# Side-chain swaps in an antibody against phosphoribosyl-AMP cyclohydrolase

Our target is bacterial phosphoribosyl-AMP cyclohydrolase.

Target sequence: MTHDEIDLERLVKFNSDGLVPAIVQDSTNNEVLMMAWMNLESLRLTLSSGRTWFYSRSRQELWAKGDTSGAIQEVMSLLYDCDGDTLLIKVIQRGSGACHTGNYSCFYRDLIADSKMAS

Starting antibody Fv, with heavy (H:) and light (L:) chains each numbered sequentially: VH: QVQLVESGGGVVQPGRSLRLSCAASGFEIYYDAIHWVRQAPGKGLEWVAVIEPGPGGKSYIESVKGRFTISRDNSKNTLYLQMNSLRVEDTAVYYCALNANYFLMGIKNWGQGTLVTVSS VL: DVVMTQSPLSLAVTLGQPASISCRSTQSLLHSNGYSLLNWFQQRPGQSPRRLIYKASNRDSGVPDRFSGSESGTDFTLKISRVEAEDVGLYYCMQGLQYPYTFGQGTKVEIK

Co-folded model of the target and the binder:
């Protein structure tokens, strides 16, 4: 069989927009850092470069995590779920963290607590 | 099946230019790091340049910076090395070389090479 | 630049006997992913290089199991357990941790 070839389109189920969600997890402490979308091109670039590349739906363009901030995410492993429609990327997170707001993880706001304060 | 076929080598005088081509098949060059590596007659291997996958970037060995330009044409699936201001010490067989697909596994596939001779 | 130093530069081996080639790096080749980014290549006379070993100890597909790689710190070793006539040629180590990629000087293996 092919030794350097992976048939990504057979394994990964992209949605009707050609996208798959990717959960990014810190490989050292298992903290979920962020979620972003990938198309086939960004997935292939992620695999070939060893750092996360995503697809921005709003900008309709590729982006490499950390290009501006230096918060590069170095890929340690890349898993896909049982249906093949979600990815889990385990990374070493460089720099100050995954979130543009300055937090290490993008998941820091408590919906239940915040909704009770608003009511 | 991955194939890399270099061409464009020849004999030139110092100060002249040559453009090397590397025709690739069996993979899309946009998605892989591709290198030029040279070997002077009777000497060892010397890494020359790389073009990174996607919109990544380019890197060169110091001795060729400003003289050599690596590039690719995705529609022709072809890698190029534009060599300007050639010197006698640039005389070598030039190989194009492909990284393995995943996680910094280094160079794996090599072309057959094309000979560049720079002499008066 | 990372300097890679091979020894010996020439090695004459009797058919069927073991051969050992050393490669030393001026710095660690350990990437944050836990692997040492050291490759071994074979170049038979008149041919292009062929990768034998990647990540210091992983044998490429189709490479005979008489070839093995090992590491200790910045020292790397390629071993051929039983040299065959087809093993004649040049052997190079290369570090792939950072640009410029750098090769050892090469080791010529020949049958005596």
């Amino acid at each position: 069989m092919t030794h350097d070839e992976i048939d990504l389109e057979r394994l990964v189920k992209f949605n009707s927009d050609g996208l798959v969600p990717a959960i990014v997890q810190d490989s050292t402490n298992n903290e979920v850092l962020m979620m972003a979308w990938m198309n086939l091109e960004s997935l292939r670039l992620t695999l070939s470069s060893g750092r996360t590349w995503f697809y921005s739906r709003s900008r309709q363009e590729l982006w490499a995590k950390g290009d501006t901030s230096g918060a590069i995410q170095e890929v340690m492993s890349l898993l896909y779920d049982c249906d093949g429609d979600t990815l889990l990327i385990k990374v070493i997170q460089r720099g100050s963290g995954a979130c543009h707001t300055g937090n290490y993880s993008c998941f820091y706001r408590d919906l239940i607590a915040d909704s009770k304060m608003a009511s | 099946q991955v194939q890399l076929v270099e061409s464009g080598g020849g004999v030139v005088q110092p100060g002249r230019s040559l453009r090397l081509s590397c025709a690739a098949s069996g993979f899309e060059i946009y998605y892989d790091a591709i290198h030029w590596v040279r070997q002077a007659p009777g000497k060892g291997l010397e890494w020359v340049a790389v073009i990174e996958p996607g919109p990544g970037g380019k890197s060169y060995i110091e001795s060729v910076k400003g003289r050599f330009t690596i590039s690719r044409d995705n529609s022709k699936n072809t890698l190029y090395l534009q060599m300007n201001s050639l010197r006698v010490e640039d005389t070598a067989v030039y190989y194009c070389a492909l990284n393995a697909n995943y996680f910094l596994m280094g160079i794996k596939n090599w072309g057959q090479g094309t000979l560049v001779t720079v002499s008066s | 630049d990372v300097v890679m130093t091979q020894s010996p530069l020439s090695l004459a081996v009797t058919l069927g006997q073991p051969a050992s080639i050393s490669c030393r790096s001026t710095q660690s080749l350990l990437h944050s992913n836990g692997y040492s980014l050291l490759n071994w290549f074979q170049q038979r006379p008149g041919q292009s290089p062929r990768r034998l070993i990647y990540k210091a100890s992983n044998r490429d597909s189709g490479v005979p199991d008489r070839f093995s790689g090992s590491e200790s710190g910045t020292d790397f070793t390629l071993k051929i357990s039983r040299v065959e006539a087809e093993d004649v040629g040049l052997y190079y180590c290369m570090q792939g941790l950072q640009y410029p990629y750098t090769f050892g000087q090469g080791t010529k293996v020949e049958i005596k």

Everything we say about binding comes from computed structures and computed outcomes, with nothing measured.

## H:Y31->F + H:N101->Y + H:V103 in place of phenylalanine (H:F103->V)

This variant is predicted to be advantageous. Follow it into the target, whose residues carry no prefix. In CDR-H1, H:F31 still lies against helix residues E41, R44 and L45 and keeps its backbone hydrogen bond to S48, so the tyrosine hydroxyl seems dispensable.

In CDR-H3, H:N101 rested only on D4. The larger tyrosine also reaches I6 and L47, and forms backbone hydrogen bonds with D4 and S48. H:V103 gives up G50 and V75 for S48, S49 and a backbone bond to L47, while L:H31 picks up M76. A closer fit along the helix may explain the gain. All three swaps carry forward as the current lead.

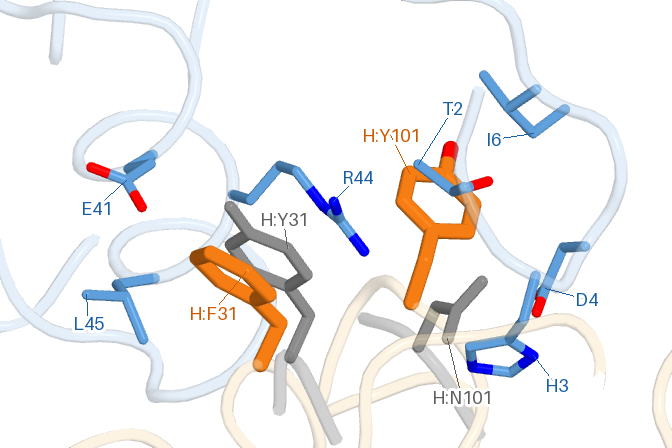
H:N101->Y and H:Y31->F near D4, I6, R44 and L45, with old side chains gray, new ones orange and target residues blue. In every panel, a dashed line is a polar contact in that particular model; a bond that most other predictions lack is treated as absent in the text.

## H:Y30->F + H:D32->E + H:A100->H

The calculation disfavors this combination. H:F30 leans on L45 as the tyrosine did, and position 100 still only grazes the target. The longer acid at 32 trades its hydrogen bond and packing with H3 for a salt bridge to R44. Meanwhile H:V2 loses H3 and H:Y101 loses D4. The new charge pair apparently cannot make up for a looser hold on the target's N-terminal loop.

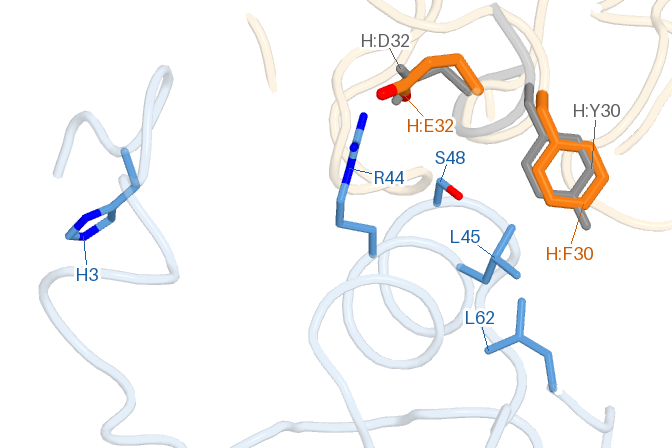
H:D32->E and H:Y30->F with H3, R44 and L45.

## H:Y30->L + H:G54->T + H:K108->R

These swaps are predicted to be severely damaging, and no reliable docking emerges. In the current lead, H:Y30 rests on L45, H:G54 skims it, and H:K108 skims D4. Arginine preserves the charge, while threonine restricts a flexible CDR-H2 backbone, but such light contacts do not explain the collapse.

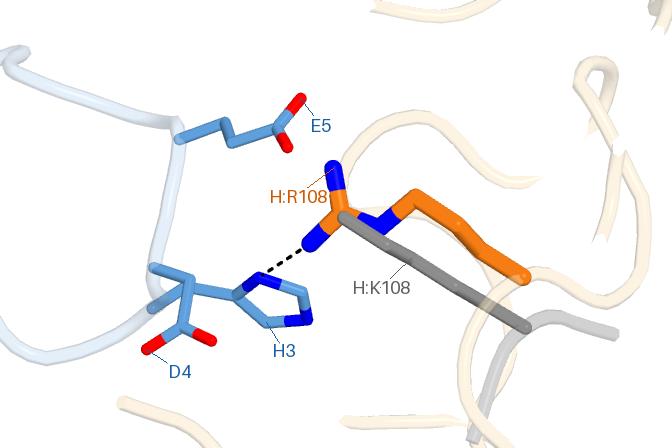
H:K108->R beside H3, D4 and E5.

## H:F31->I + H:Y101->F + L:N33->F

This variant is strongly disfavored by the calculation, which cannot place it with confidence. Isoleucine removes the flat ring that covers E41, R44 and L45. Position 101 loses only a hydroxyl, and L:N33, which touches M76 from CDR-L1, becomes much bulkier. The missing ring is a plausible cause, though we cannot separate it from the rest.

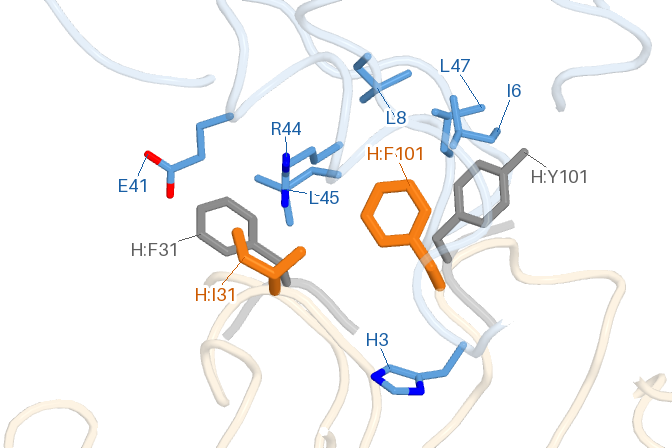
H:Y101->F and H:F31->I among I6, E41, R44, L45 and L47.

## H:L98->V + H:N99->D + L:S32->L + L:N33->D

Here the change is predicted to be highly damaging, leaving the binding mode uncertain. H:L98 packs against H3 and H:N99 makes a backbone hydrogen bond to it, while both light-chain residues sit by M76. We have shortened a hydrophobic side chain, enlarged a serine and added two acids. Burying those charges could be costly, particularly beside a methionine.

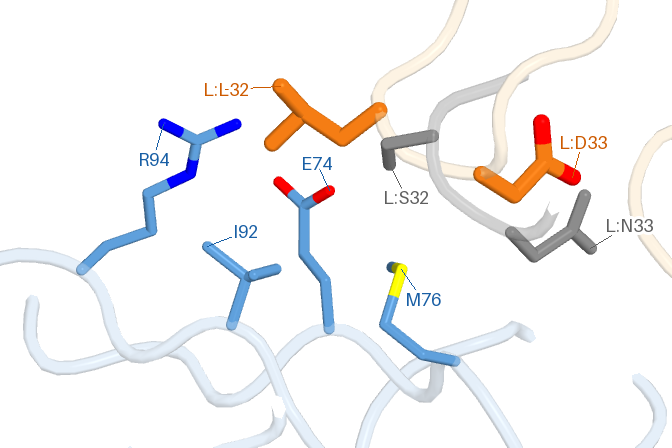
L:S32->L and L:N33->D near E74, M76 and R94.

## H:Y30->W + H:P53->I + H:L98->S + H:A100->T

The calculation strongly disfavors this set and finds no convincing complex. H:P53 normally fits against S48 and S49, and replacing it may reshape CDR-H2. Tryptophan adds bulk by L45, serine removes the leucine that meets H3, and threonine enlarges a marginal contact with H3 and D4.

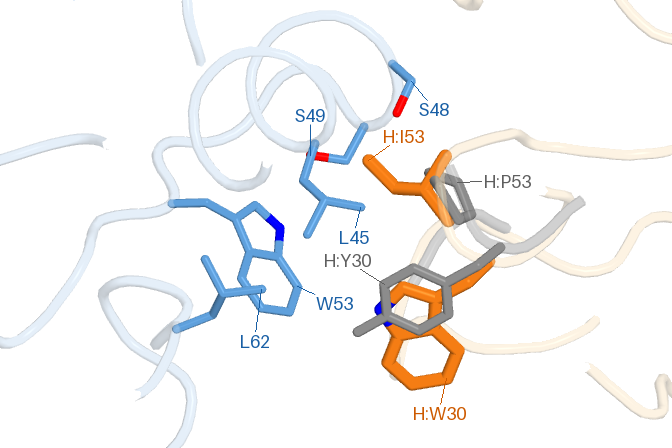
H:P53->I and H:Y30->W near L45, S48 and S49, with the variant laid onto the earlier design's pose.

## H:Y30->H + H:Y101->K + H:V103->N

This trio is predicted to be very damaging, with no dependable placement. Each swap makes a packing residue more polar: position 30 at L45, 101 at I6 and L47, and 103 at S48 and S49. Lysine might seem a good partner for D4, but it could also bring charge against hydrophobic neighbors.

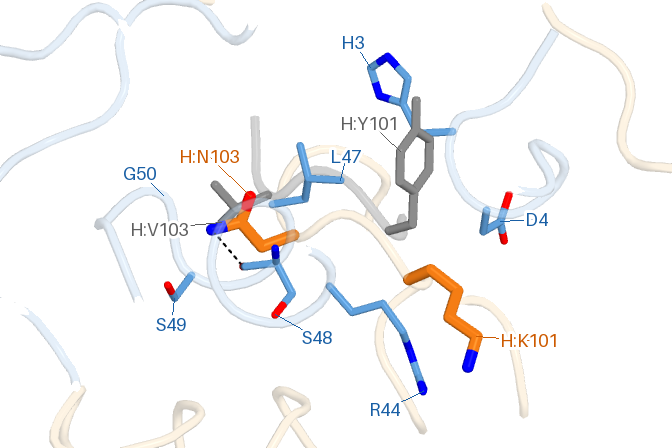
H:Y101->K and H:V103->N around D4, L47, S48 and S49.

## H:A100->G + H:Y101->G + H:Y102->L

Again the variant is heavily disfavored by the calculation, and its position is unresolved. Both tyrosines that meet L47 are gone. Glycine could in principle keep the backbone bonds of position 101, but adjacent glycines probably make CDR-H3 too floppy to hold them.

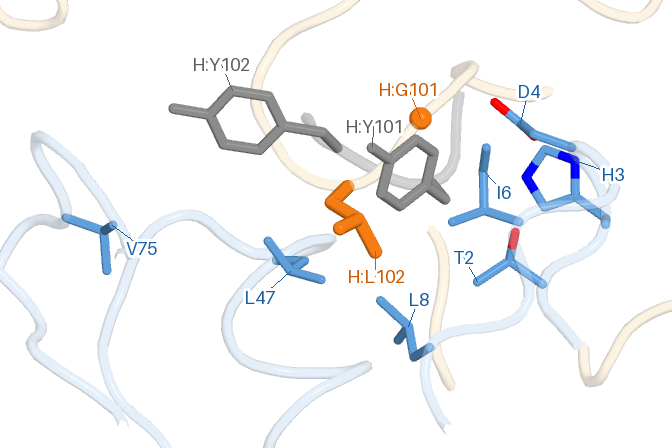
H:Y101->G and H:Y102->L near D4, I6 and L47, superimposed on the earlier design's pose.

## H:Y30->V + H:F31->Q + H:L98->H + H:Y102->W

Together these are predicted to be severely damaging, and we get no trustworthy structure of the complex. Notice how much they disturb: the rings at 30 and 31 leave L45, the leucine against H3 turns polar, and the ring on L47 grows. Any of these could spoil the fit.

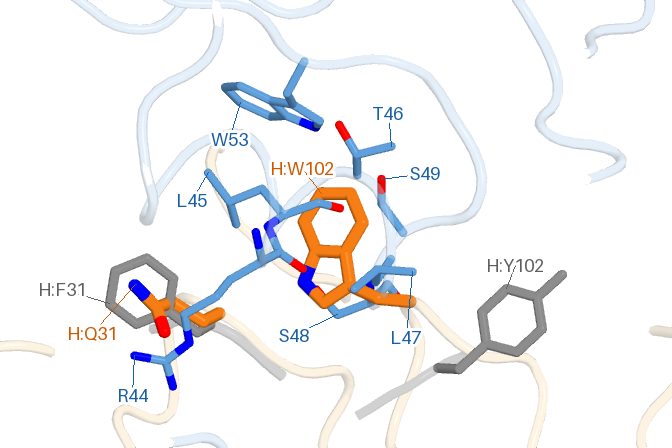
H:F31->Q and H:Y102->W near R44, L45 and L47, overlaid on the earlier design's pose.

## H:P55->K + H:M105->W + L:S32->G

This combination is favored by the calculation. Proline at 55 touched only W53, on a target strand. Lysine keeps that contact and extends to the loop residue D67, forming a salt bridge. Its chemistry suits the spot, with a hydrocarbon stem for the ring and a positive tip for the acid.

H:W105, like the methionine, makes no lasting contact, L:G32 still just brushes M76, and H:Y101 gains packing on H3. The lysine is the likeliest contributor, although it is not tested alone. All three swaps join the current lead.

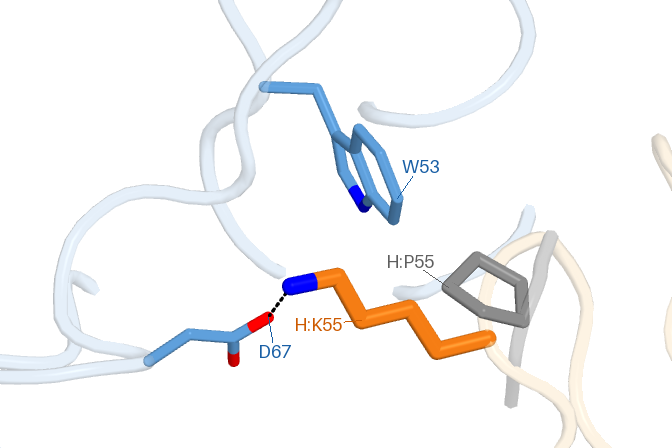
H:P55->K with W53 and D67.

## H:Y30->F + H:D32->N + H:K55->G + H:V103->G

This variant is predicted to be damaging, and the antibody shifts on the target. H:F30 keeps L45, but H:G55 loses both W53 and D67. H:G103 retains its backbone bond to L47 without packing on S48 and S49. H:N32 lets go of H3, as do the packing contacts of H:L98 and H:Y101. The cost probably reflects these scattered losses.

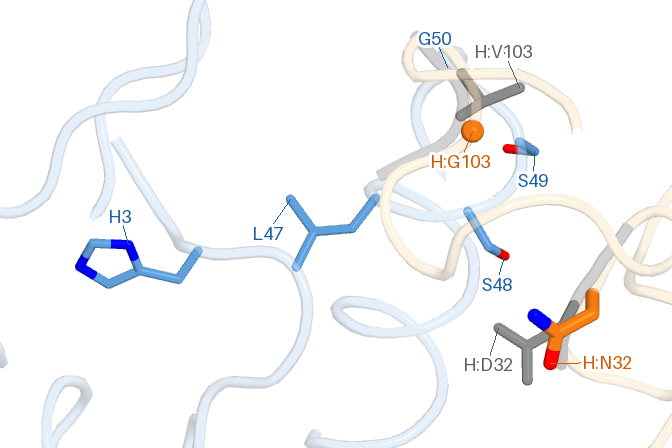
H:V103->G and H:D32->N near H3, L47, S48 and S49.

## H:D32->Y + H:N99->Q + H:V103->Y

The calculation disfavors these larger side chains. H:Y32 leaves H3 and only skims E5, while H:Q99 loses the backbone bond to H3. H:Y103 reaches S49 and G50 but lacks the backbone bond to L47. H:L98 and H:Y101 also stop packing on H3, and the latter loses I6. New contacts from H:Y30 to E41 and H:Y101 to S48 apparently do not compensate.

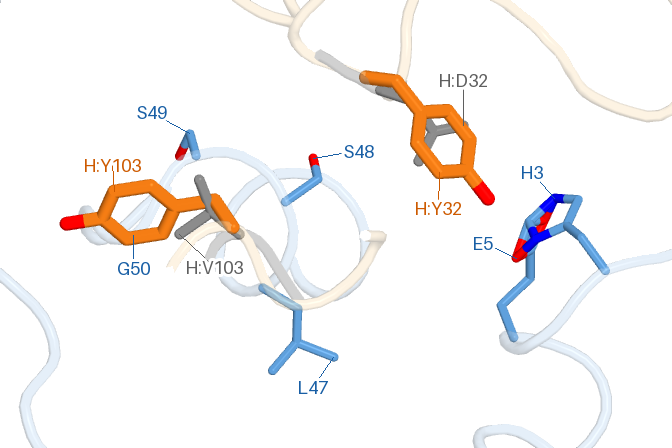
H:V103->Y and H:D32->Y with H3, E5, S49 and G50.

## H:F31->T + H:D32->Q + H:N99->L

These swaps are predicted to be highly damaging, with no credible docking. Threonine is probably too small to cover E41, R44 and L45, and the other swaps alter residues hydrogen-bonded to H3. Isoleucine, glutamine and threonine at 31 have now all accompanied large setbacks, which suggests a need for the ring.

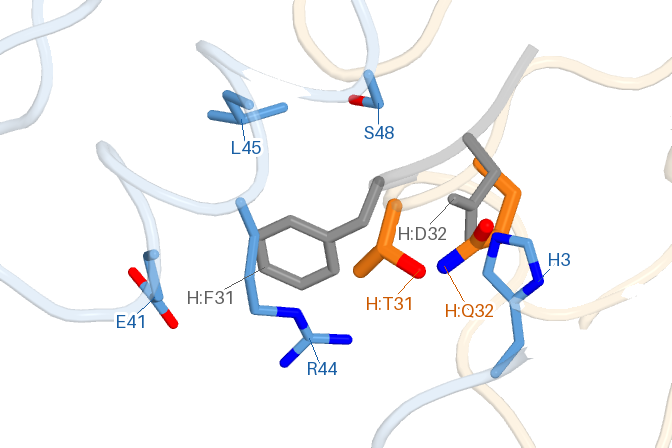
H:F31->T and H:D32->Q near H3, E41, R44 and L45, laid onto the earlier design's pose.

## H:P53->I + H:K55->Y + H:Y102->F

This set is strongly disfavored by the calculation, which settles on no clear binding mode. Tyrosine at 55 might pack against W53 but cannot form the salt bridge with D67. We again lose the proline against S48 and S49, and the ring on L47 sheds its hydroxyl. The CDR-H2 changes look more disruptive, but that is an inference.

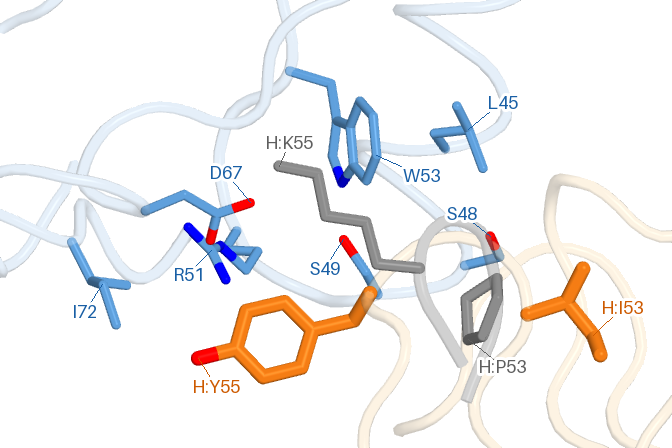
H:K55->Y and H:P53->I near S48, S49, W53 and D67, superimposed on the earlier design's pose.

## H:F27->Y + H:Y30->R + H:Y101->L

The variant is predicted to be damaging, despite some attractive contacts. H:Y27 packs on H3, which phenylalanine only grazed, and H:R30 exchanges L45 for a salt bridge to E41. H:L101 keeps L47 and the backbone bond to S48, but moves from H3 and I6 to D4, L8 and R44. H:V103 loses S49. As with H:E32, a salt bridge that replaces existing packing may be a poor trade.

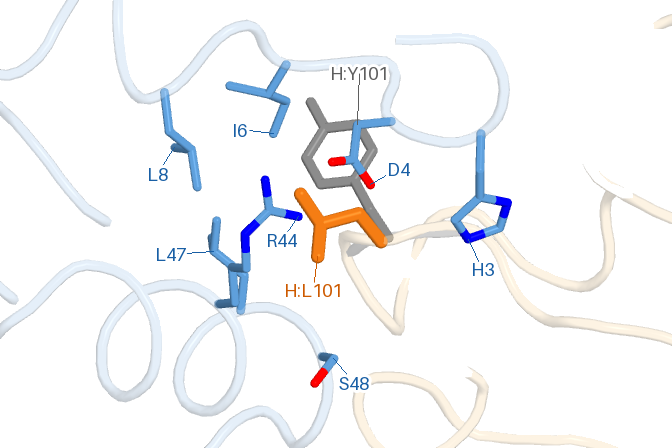
H:Y101->L among H3, D4, I6, L8, R44 and L47.

## H:G26->R + H:F27->I + H:Y102->M

The calculation strongly disfavors this variant, although it still yields an interface. Position 26 stays clear of the target, and H:I27 loses a faint contact with H3. Methionine at 102 still touches L47, but its neighbors slip: H:Y101 loses L47 packing and H:V103 its backbone bond there. H:Y30 gains a hydrogen bond to E41. Perhaps the tyrosine at 102 braces the loop in a way that flexible methionine cannot.

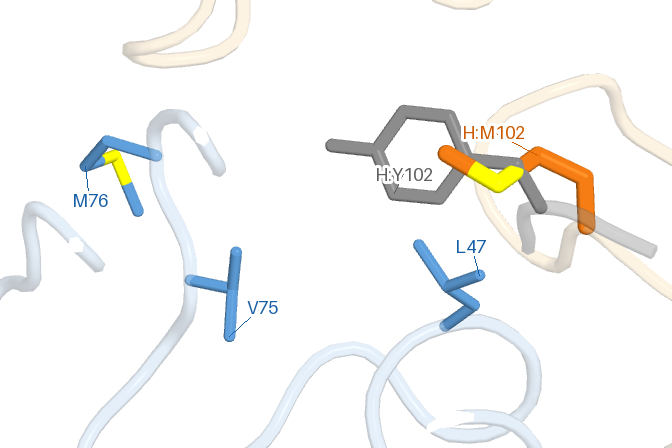
H:Y102->M with L47, V75 and M76.

## H:A33->P + H:I34->M + H:Y101->S + H:V103->F

This combination is predicted to be advantageous. H:S101 surrenders the tyrosine's contacts with H3, I6 and L47, but hydrogen-bonds to T2 and D4 and keeps the backbone bond to S48. A small hydroxyl suits these polar loop residues, so a ring is evidently optional here.

Phenylalanine returns to 103 and packs on S49, G50 and V75, now with the backbone bond to L47 that it lacked at the start. H:P33 adds packing on S48, while position 34 remains out of contact. Elsewhere, H:W105 meets D4 and L:N33 meets M76, though H:D32 releases H3. We cannot assign the gain to one swap, and all four are kept.

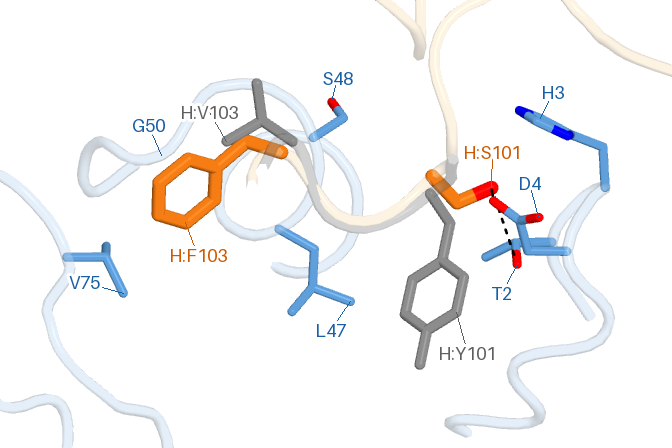
H:Y101->S and H:V103->F with T2, D4, L47, G50 and V75.

## What the predictions favor

That last variant is the best overall, strongly favored over the start by the calculation and with a confidently modelled interface.

Final design: VH: QVQLVESGGGVVQPGRSLRLSCAASGFEIYFDPMHWVRQAPGKGLEWVAVIEPGKGGKSYIESVKGRFTISRDNSKNTLYLQMNSLRVEDTAVYYCALNASYFLWGIKNWGQGTLVTVSS VL: DVVMTQSPLSLAVTLGQPASISCRSTQSLLHGNGYSLLNWFQQRPGQSPRRLIYKASNRDSGVPDRFSGSESGTDFTLKISRVEAEDVGLYYCMQGLQYPYTFGQGTKVEIK

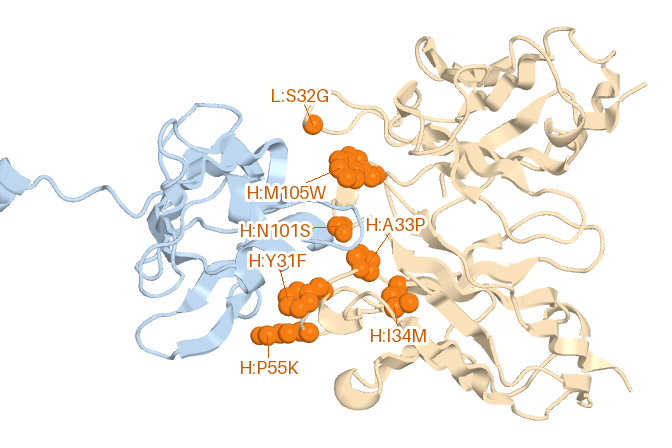
The whole final complex, with the target pale blue, the binder pale orange and side chains that differ from the start as orange spheres.

Along the target helix, the predictions favor aromatic cover: H:Y30 on L45, H:F31 across E41, R44 and L45, and H:Y102 on L47. Compact prolines at H:33 and H:53 fit against S48. CDR-H3 supplies backbone bonds to S48 from H:101 and to L47 from H:103, where phenylalanine also reaches V75.

The N-terminal loop takes a mixture. H:V2, H:F27 and H:L98 pack on H3, H:N99 makes a backbone bond to it, H:S101 hydrogen-bonds to T2 and D4, and H:W105 covers D4 and I6. Complementary charges pair H:E28 with R44, H:K55 with D67 and H:K108 with D4, while L:H31 and L:N33 rest on M76.

Because the swaps come in groups, the warnings are tentative. The predictions argue against removing the ring at H:31, replacing H:Y102 or H:P53, putting glycines into CDR-H3, and buying a salt bridge at the expense of existing packing.